# Varying a nanobody against ComN

Our target is the competence protein ComN from Bacillus.

Target sequence: MDKHPADLYKDHLKPFLLSKTEEFMVLGYDDIEIKELWSYLLNKKWKNKKDVQIHQLADDILTVKIGEFMNYATVESFKTSNLLDSPEGQDMLDELLK

Starting nanobody, numbered sequentially along the chain: EVQLVESGGGLVQPGGSLRLSCAASGFTFSSYYMSWVRQAPGKGLEWIGRIKSSGSTKYNPSLQSLVTISRDNSKNTLYLQMNSLRAEDTATYYCARSSSSSSFFLAYWGQGTTVTVSS

Modelled complex:
Amino acid sequence: MDKHPADLYKDHLKPFLLSKTEEFMVLGYDDIEIKELWSYLLNKKWKNKKDVQIHQLADDILTVKIGEFMNYATVESFKTSNLLDSPEGQDMLDELLK
Amino acid sequence: EVQLVESGGGLVQPGGSLRLSCAASGFTFSSYYMSWVRQAPGKGLEWIGRIKSSGSTKYNPSLQSLVTISRDNSKNTLYLQMNSLRAEDTATYYCARSSSSSSFFLAYWGQGTTVTVSS
């Protein structure tokens, strides 16, 4: 299994991840965890990123937009939802993959 | 069994307003956070917002000025008020029940109601 290049820096980036989740908490989004934020960064924001520099990664963490994060979290929730087991849910999934 | 049924969709002209309803059954509606989500044709899922049991709301900042979420716990009904509608608001709108421990874990979804904004 390939690991994302940014995984090498996760421990160094942890203070920035904590700071961002605290920012979201102050704004009223108090159920966002570091693992969810990291998953969004790896799988969406940095999906095709091959050349990583730690200062760029830190900048990306600090500038995460809550709306884009929430859209990602919504898609992840859909993947484990009651709708995925229906023809309508499979149509939604197909539409997302277009 | 948990059921969520959206209604109130249809054709509306640009600049118009529309109120969607979501009738809930099969669970204690007043105990759960509820969310609205939409999917425009050919696009991904877009989180609109959520409302806590208490009535406290949070919205996707990109939509915050266009939408209002409310609930009536005595009628087991969730509402989405949309104003100043534009063509890009054409989508299927879903209501979803959040888990009691996370506003982002949406395990139960309705089948959706379609809104078309066109002149």

Nothing here rests on measurement: every structure and every effect on binding is a prediction.

## S103T

We begin in the binder's CDR3 loop, where S103 hydrogen-bonds to target D31 through both backbone and side chain. We change it to threonine, and the predicted result is no net effect on binding.

T103 keeps those bonds and reaches target M70, while binder F104 loses contact with D31, perhaps an even trade. The starting design remains our parent sequence, the best so far and the basis for the next mutant.

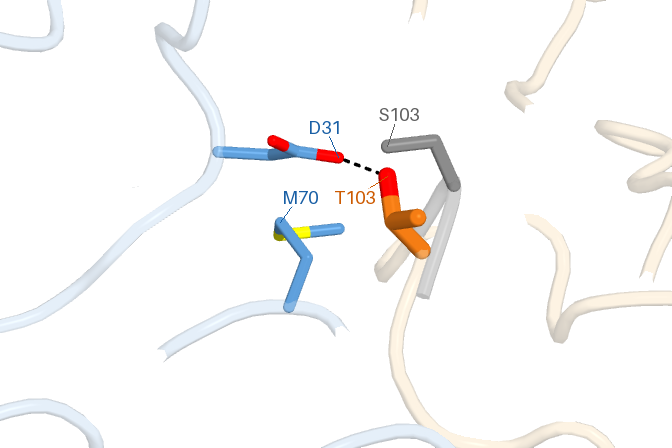
S103T beside target D31 and M70, with the old side chain in gray, the new one in orange and target residues in blue. These views use one predicted model apiece and draw its polar contacts as dashes; the discussion ignores those that don't recur across predictions.

## L106H

Further along CDR3, L106 rests against target S77 and hydrogen-bonds to it through the backbone. Relative to the parent sequence, L106H makes the predicted interaction neither stronger nor weaker.

Yet histidine has no lasting contact with the target, so the contacts don't explain the tolerance. We keep leucine.

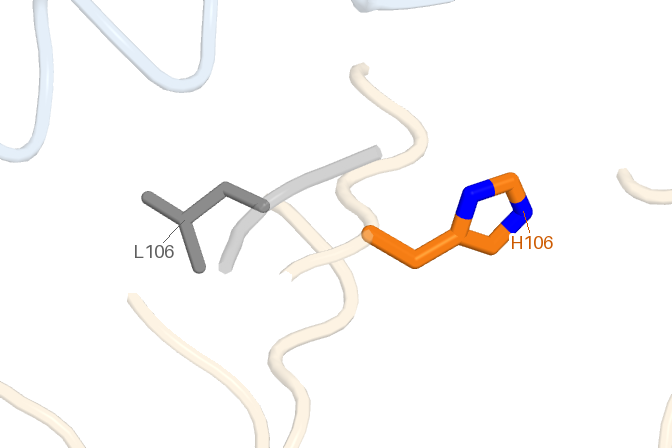
L106H, with the old binder superimposed on the new pose and no target residue close enough to show.

## Y59I

In CDR2, the backbone of Y59 hydrogen-bonds to target Y29. With Y59I, the complex is expected to form just as readily.

Isoleucine only grazes Y29, which suggests that neither the ring nor that bond is essential. The parent sequence stands.

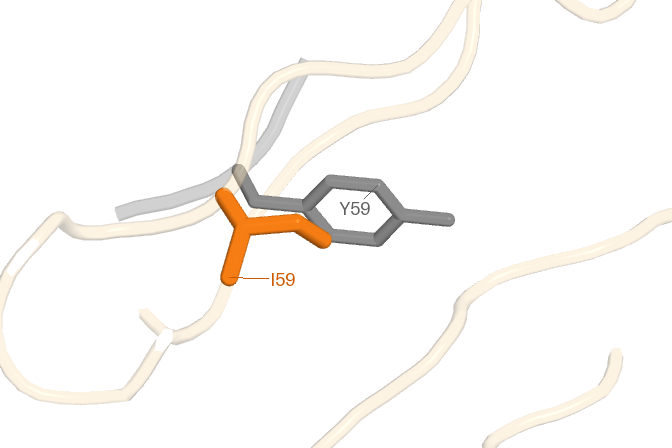
Y59I, with no target residue near enough to draw.

## F105S

Back in CDR3, F105 just brushes target S77. When we introduce F105S, computed binding is essentially unchanged.

Serine brushes S77 too, so the ring probably contributes little in this setting. We don't carry the mutation forward.

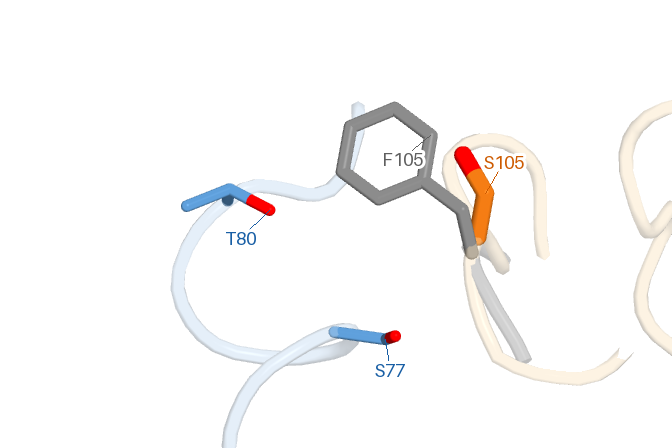
F105S with target S77 and T80.

## F104I

Next door, binder F104 lies against target D31, I32, M70 and A73, and its backbone hydrogen-bonds to S77. In the F104I mutant, the predicted interaction is strengthened.

Isoleucine contacts target I32, E36, F69 and M70, and binder F105 settles against S77. The backbone bond from position 104 goes, as do those from binder G42 to target E95 and binder A107 to target N82. A compact, branched side chain may fit this largely hydrophobic patch well enough to outweigh those losses. This mutant becomes the parent sequence.

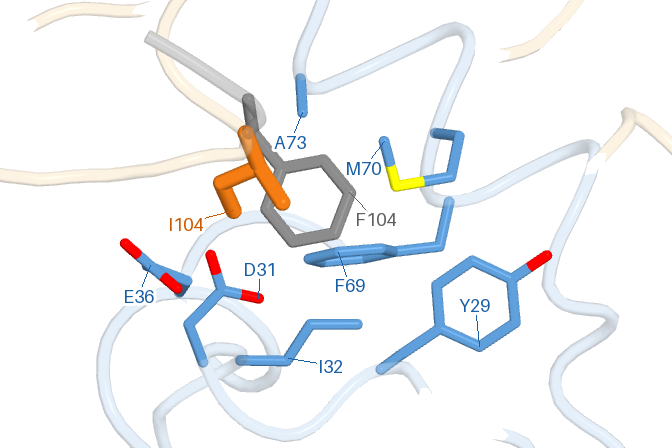
F104I among target Y29, D31, I32, E36, F69, M70 and A73.

## S103G

Binder S103 still hydrogen-bonds to target D31 through its hydroxyl. We remove that side chain with S103G, and the modelled consequence for binding is neither gain nor loss.

Glycine scarcely meets D31, but binder I104 now contacts it, and the backbone bonds of binder G42 and A107 return, possibly in compensation. Serine stays.

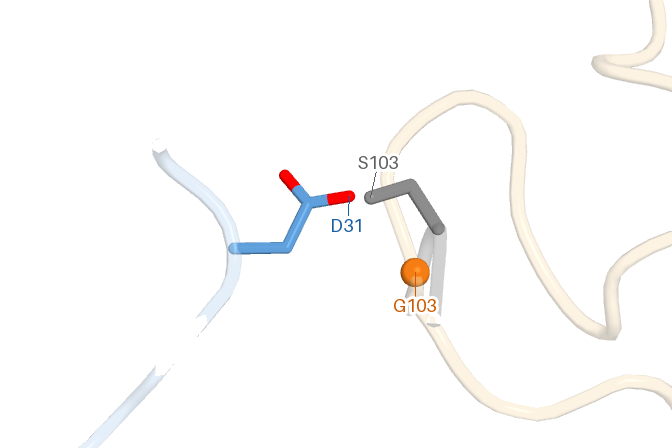
S103G beside target D31.

## A107Y

A107, in CDR3, makes only glancing contact with target S81 and N82. Compared with the parent sequence, A107Y leaves the predicted interaction about as strong.

Tyrosine leans on target T80 and forms a backbone-to-backbone bond with N82. Binder I104 regains its bond to target S77 but leaves F69, and binder F105 comes off S77. These shifts may cancel, and we keep alanine.

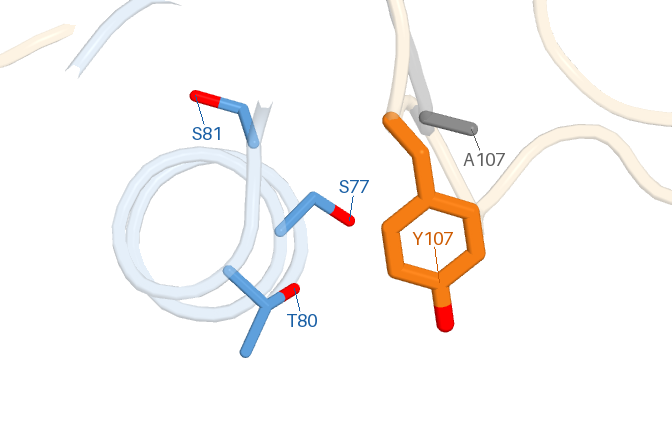
A107Y with target S77, T80 and S81.

## L106N

We return to binder L106, still nestled against target S77 and bonded to it through the backbone. With L106N, the complex is predicted to form less readily.

Asparagine hardly reaches S77. Losing that contact may matter, though histidine lost it without penalty in the earlier parent sequence, so this is at most a partial explanation. Leucine stays.

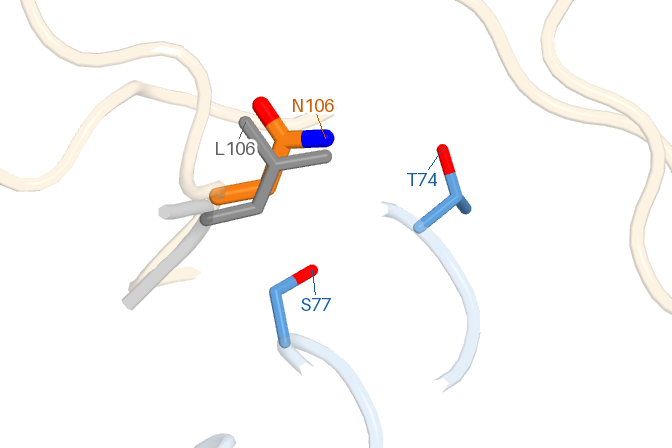
L106N with target T74 and S77.

## F105R

In the current parent sequence, binder F105 sits against target S77. When we introduce F105R, predicted binding improves.

Arginine comes close to target K35, a like charge, which hardly explains a gain. But the target's acidic E33, E36 and E76 are also in the neighborhood, and backbone bonds return from binder I104 to target S77 and from binder A107 to target N82. Attraction to that acidic surface, which serine could not offer, or a better-seated loop may be responsible. We carry F105R forward with F104I.

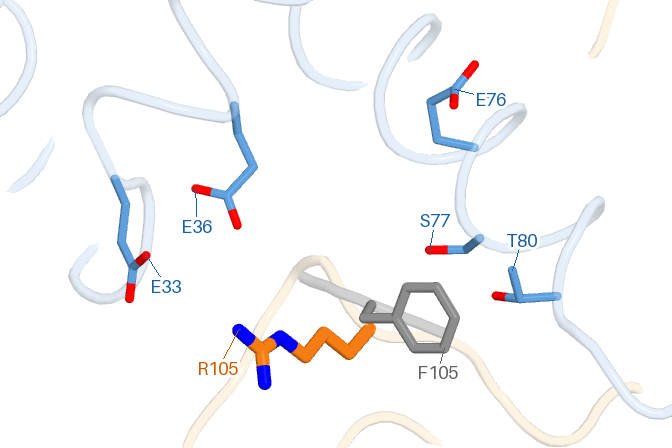
F105R with target E33, E36, E76, S77 and T80.

## A107D

Binder A107 now shares a backbone-to-backbone hydrogen bond with target N82. We change it to aspartate, and no net effect on binding is predicted.

D107 only skims N82. Binder W109 gains contact with target S77, while binder K52 loses a salt bridge to target D30. With tyrosine also tolerated, position 107 seems undemanding. We leave it as alanine.

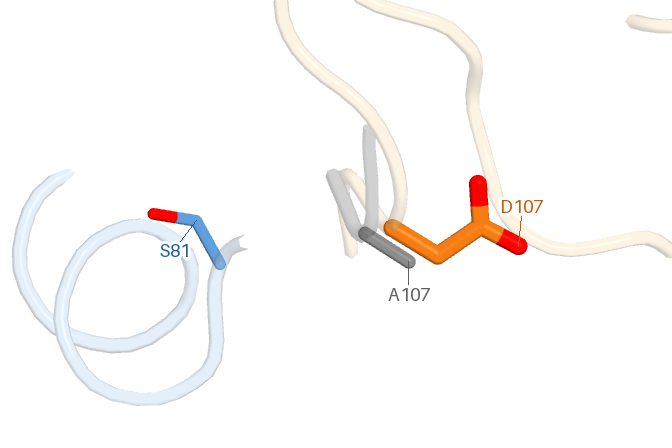
A107D beside target S81.

## Y108Q

At the end of CDR3, Y108 leans on target N82. Relative to the parent sequence, Y108Q makes the computed interaction no stronger and no weaker.

Glutamine makes the same contact, which apparently needs no aromatic ring. The parent sequence is unchanged.

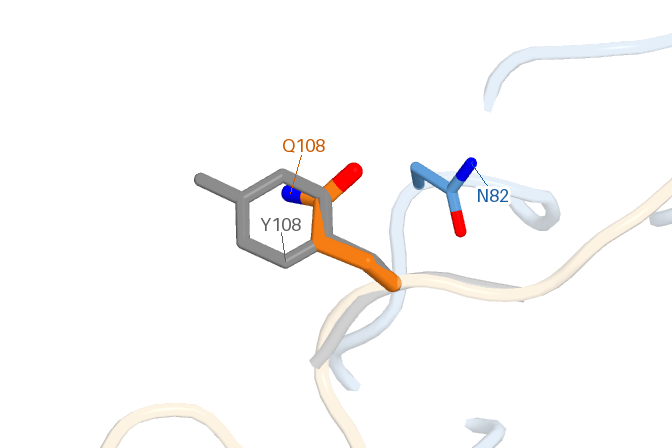
Y108Q beside target N82.

## R50T

Over in CDR2, R50 donates a hydrogen bond to the backbone of target G28. After R50T, the complex is expected to form as readily as before.

The shorter threonine makes no persistent contact, but binder K52 takes up a bond to G28, giving up its salt bridge to target D30. Binder I104 also gains target I32, while binder Y59 loses its bond to target Y29. The lysine may be covering for the missing arginine. We retain R50.

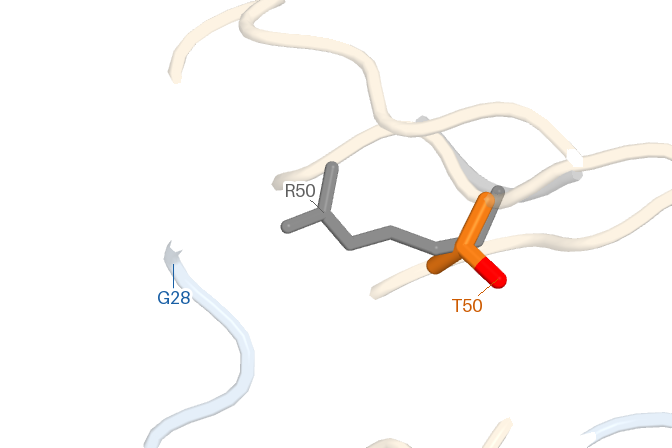
R50T beside target G28.

## S102K

S102, in CDR3, is in marginal contact with target D31. When S102K enters the parent sequence, predicted binding stays essentially the same.

Despite its opposite charge, lysine engages D31 no more closely and forms no salt bridge, which may be why nothing is gained. We set it aside.

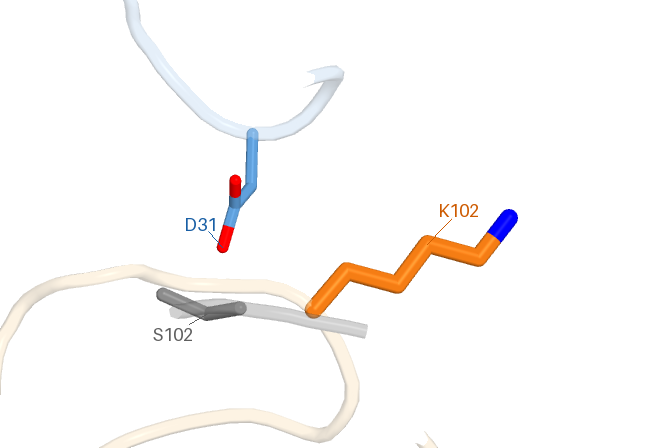
S102K beside target D31.

## S53Y

S53, in CDR2, has no regular partner on the target. In the S53Y mutant, the modelled interaction is preserved.

Even the much larger tyrosine finds no partner, so this position probably lies outside the interface. Serine remains.

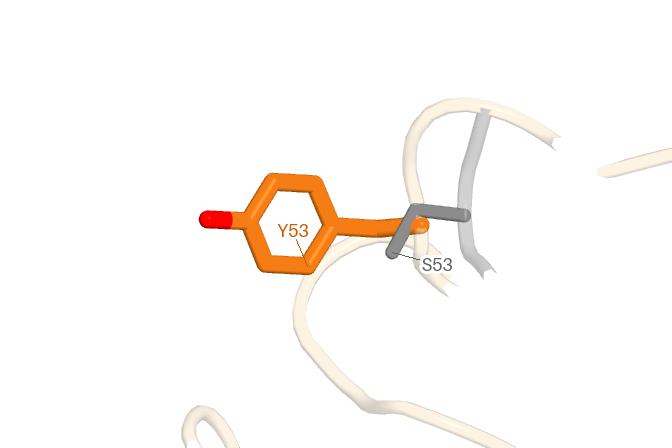
S53Y, with no target residue close enough to show.

## S101G

S101, in CDR3, lightly brushes target D31. We swap it for glycine, and the prediction is no net change in binding.

Glycine's contact with D31 is just as faint, suggesting that the hydroxyl does little there. We stay with the parent sequence.

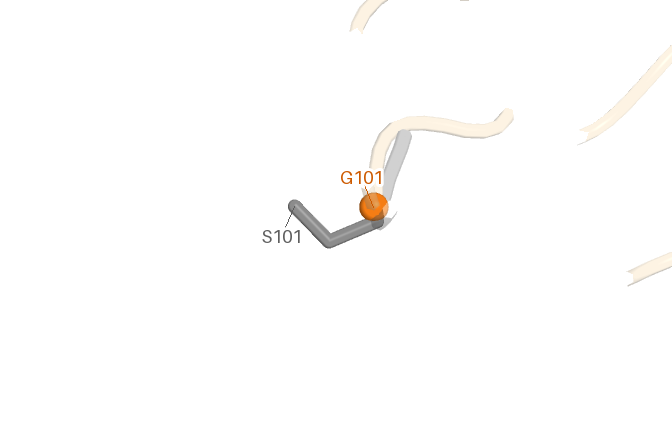
S101G, with no target residue within drawing distance.

## Y108I

Now we revisit binder Y108 and its contact with target N82. Against the parent sequence, Y108I neither strengthens nor weakens the predicted interaction.

Isoleucine rests on N82 as well. Aromatic, polar and aliphatic side chains all seem able to supply this contact, and we keep tyrosine.

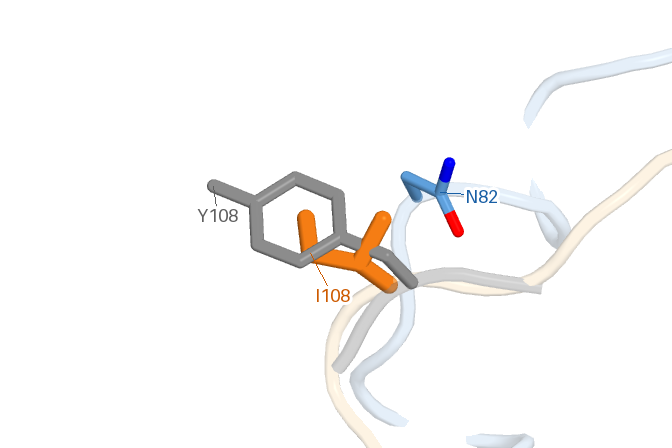
Y108I beside target N82.

## L106Q

Binder L106 continues to lie against target S77, with its backbone bond in place. With L106Q, the complex is predicted to form far less readily.

Notice that glutamine keeps both interactions and even adds a side-chain hydrogen bond to S77, while binder I104 loses its backbone bond to that serine. The amide may compete with the loop's backbone, or cost more to strip of water than its bond repays. We keep leucine.

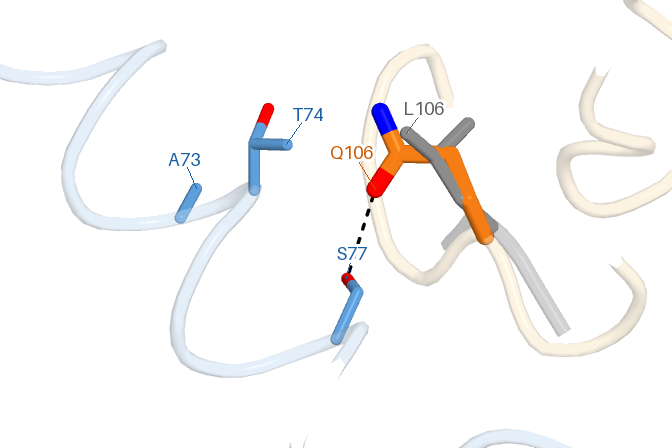
L106Q with target A73, T74 and S77.

## L106I

What about replacing that same leucine, against target S77, with its isomer? When we introduce L106I, computed binding is weakened.

Isoleucine holds the backbone bond but no longer nestles against S77, and binder K52 loses its salt bridge to target D30. Branching closer to the backbone may fit poorly here, so hydrophobicity alone seems insufficient. Again leucine stays.

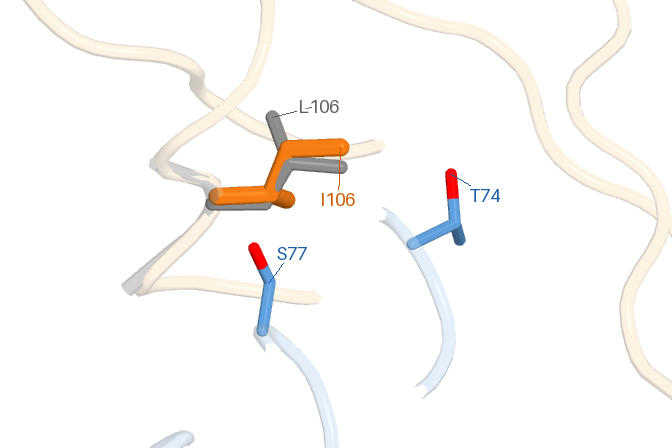
L106I with target T74 and S77.

## K58N

In CDR2, K58 hydrogen-bonds to the backbone of target L27 and lies along G28 and Y29. In the K58N mutant, the predicted interaction is stronger.

Asparagine keeps the L27 bond and the Y29 contact while releasing G28. Binder K52 trades its salt bridge with target D30 for a bond to the G28 backbone, and binder R50 forms a salt bridge with target D31. Binder I104 also reaches D31, although the backbone bonds of binder S103 and I104 are lost. The shorter, neutral side chain may let the neighboring positive charges find better positions. We carry K58N forward.

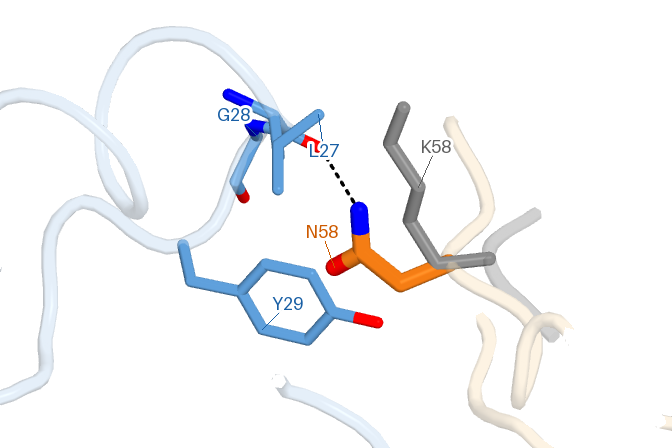
K58N with target L27, G28 and Y29.

## The mutations taken together

The best design overall combines K58N, F104I and F105R. It is predicted to bind far better than the start, and its interface is modelled with confidence.

Final sequence: EVQLVESGGGLVQPGGSLRLSCAASGFTFSSYYMSWVRQAPGKGLEWIGRIKSSGSTNYNPSLQSLVTISRDNSKNTLYLQMNSLRAEDTATYYCARSSSSSSIRLAYWGQGTTVTVSS

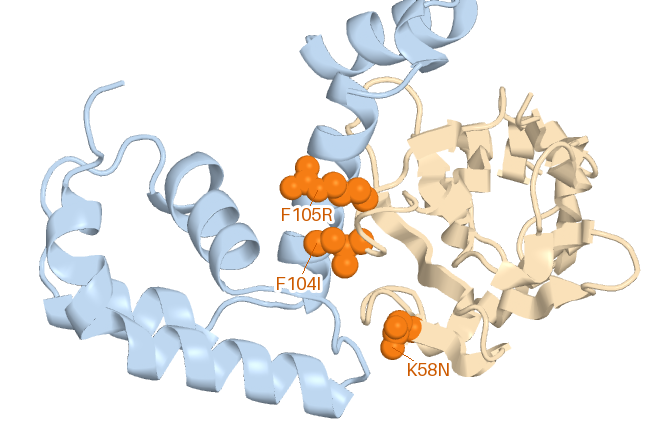
The whole final complex, with the target in pale blue, the binder in pale orange and the side chains that differ from the start as orange spheres.

## What ComN wants from a binder

The predictions favor a broad hydrophobic framework surface against the target's helices. Binder V37, L45 and W109 gather around target T74, with L45 and W109 also reaching F78. Binder W47 meets target Y29 and M70, and binder Y94 meets target M92. We have not mutated these positions, so their importance is inferred from contacts alone.

In CDR3, the predictions favor isoleucine over phenylalanine at 104, beside target F69, arginine at 105, near the target's acidic residues, and leucine at 106, against target S77. In CDR2, they favor a short, neutral hydrogen-bonding residue, asparagine, at 58, with binder R50 and K52 engaging the target loop from G28 to D31.

Above all, they argue against glutamine at binder position 106, and against asparagine or isoleucine there too; histidine is tolerated, but we have seen it only in the starting design. The substitutions tried at binder positions 50, 53, 59, 101, 102, 103, 107 and 108 make little predicted difference. An added hydrogen bond or a larger side chain is no guarantee of better computed binding, so always ask what the neighboring residues give up in return.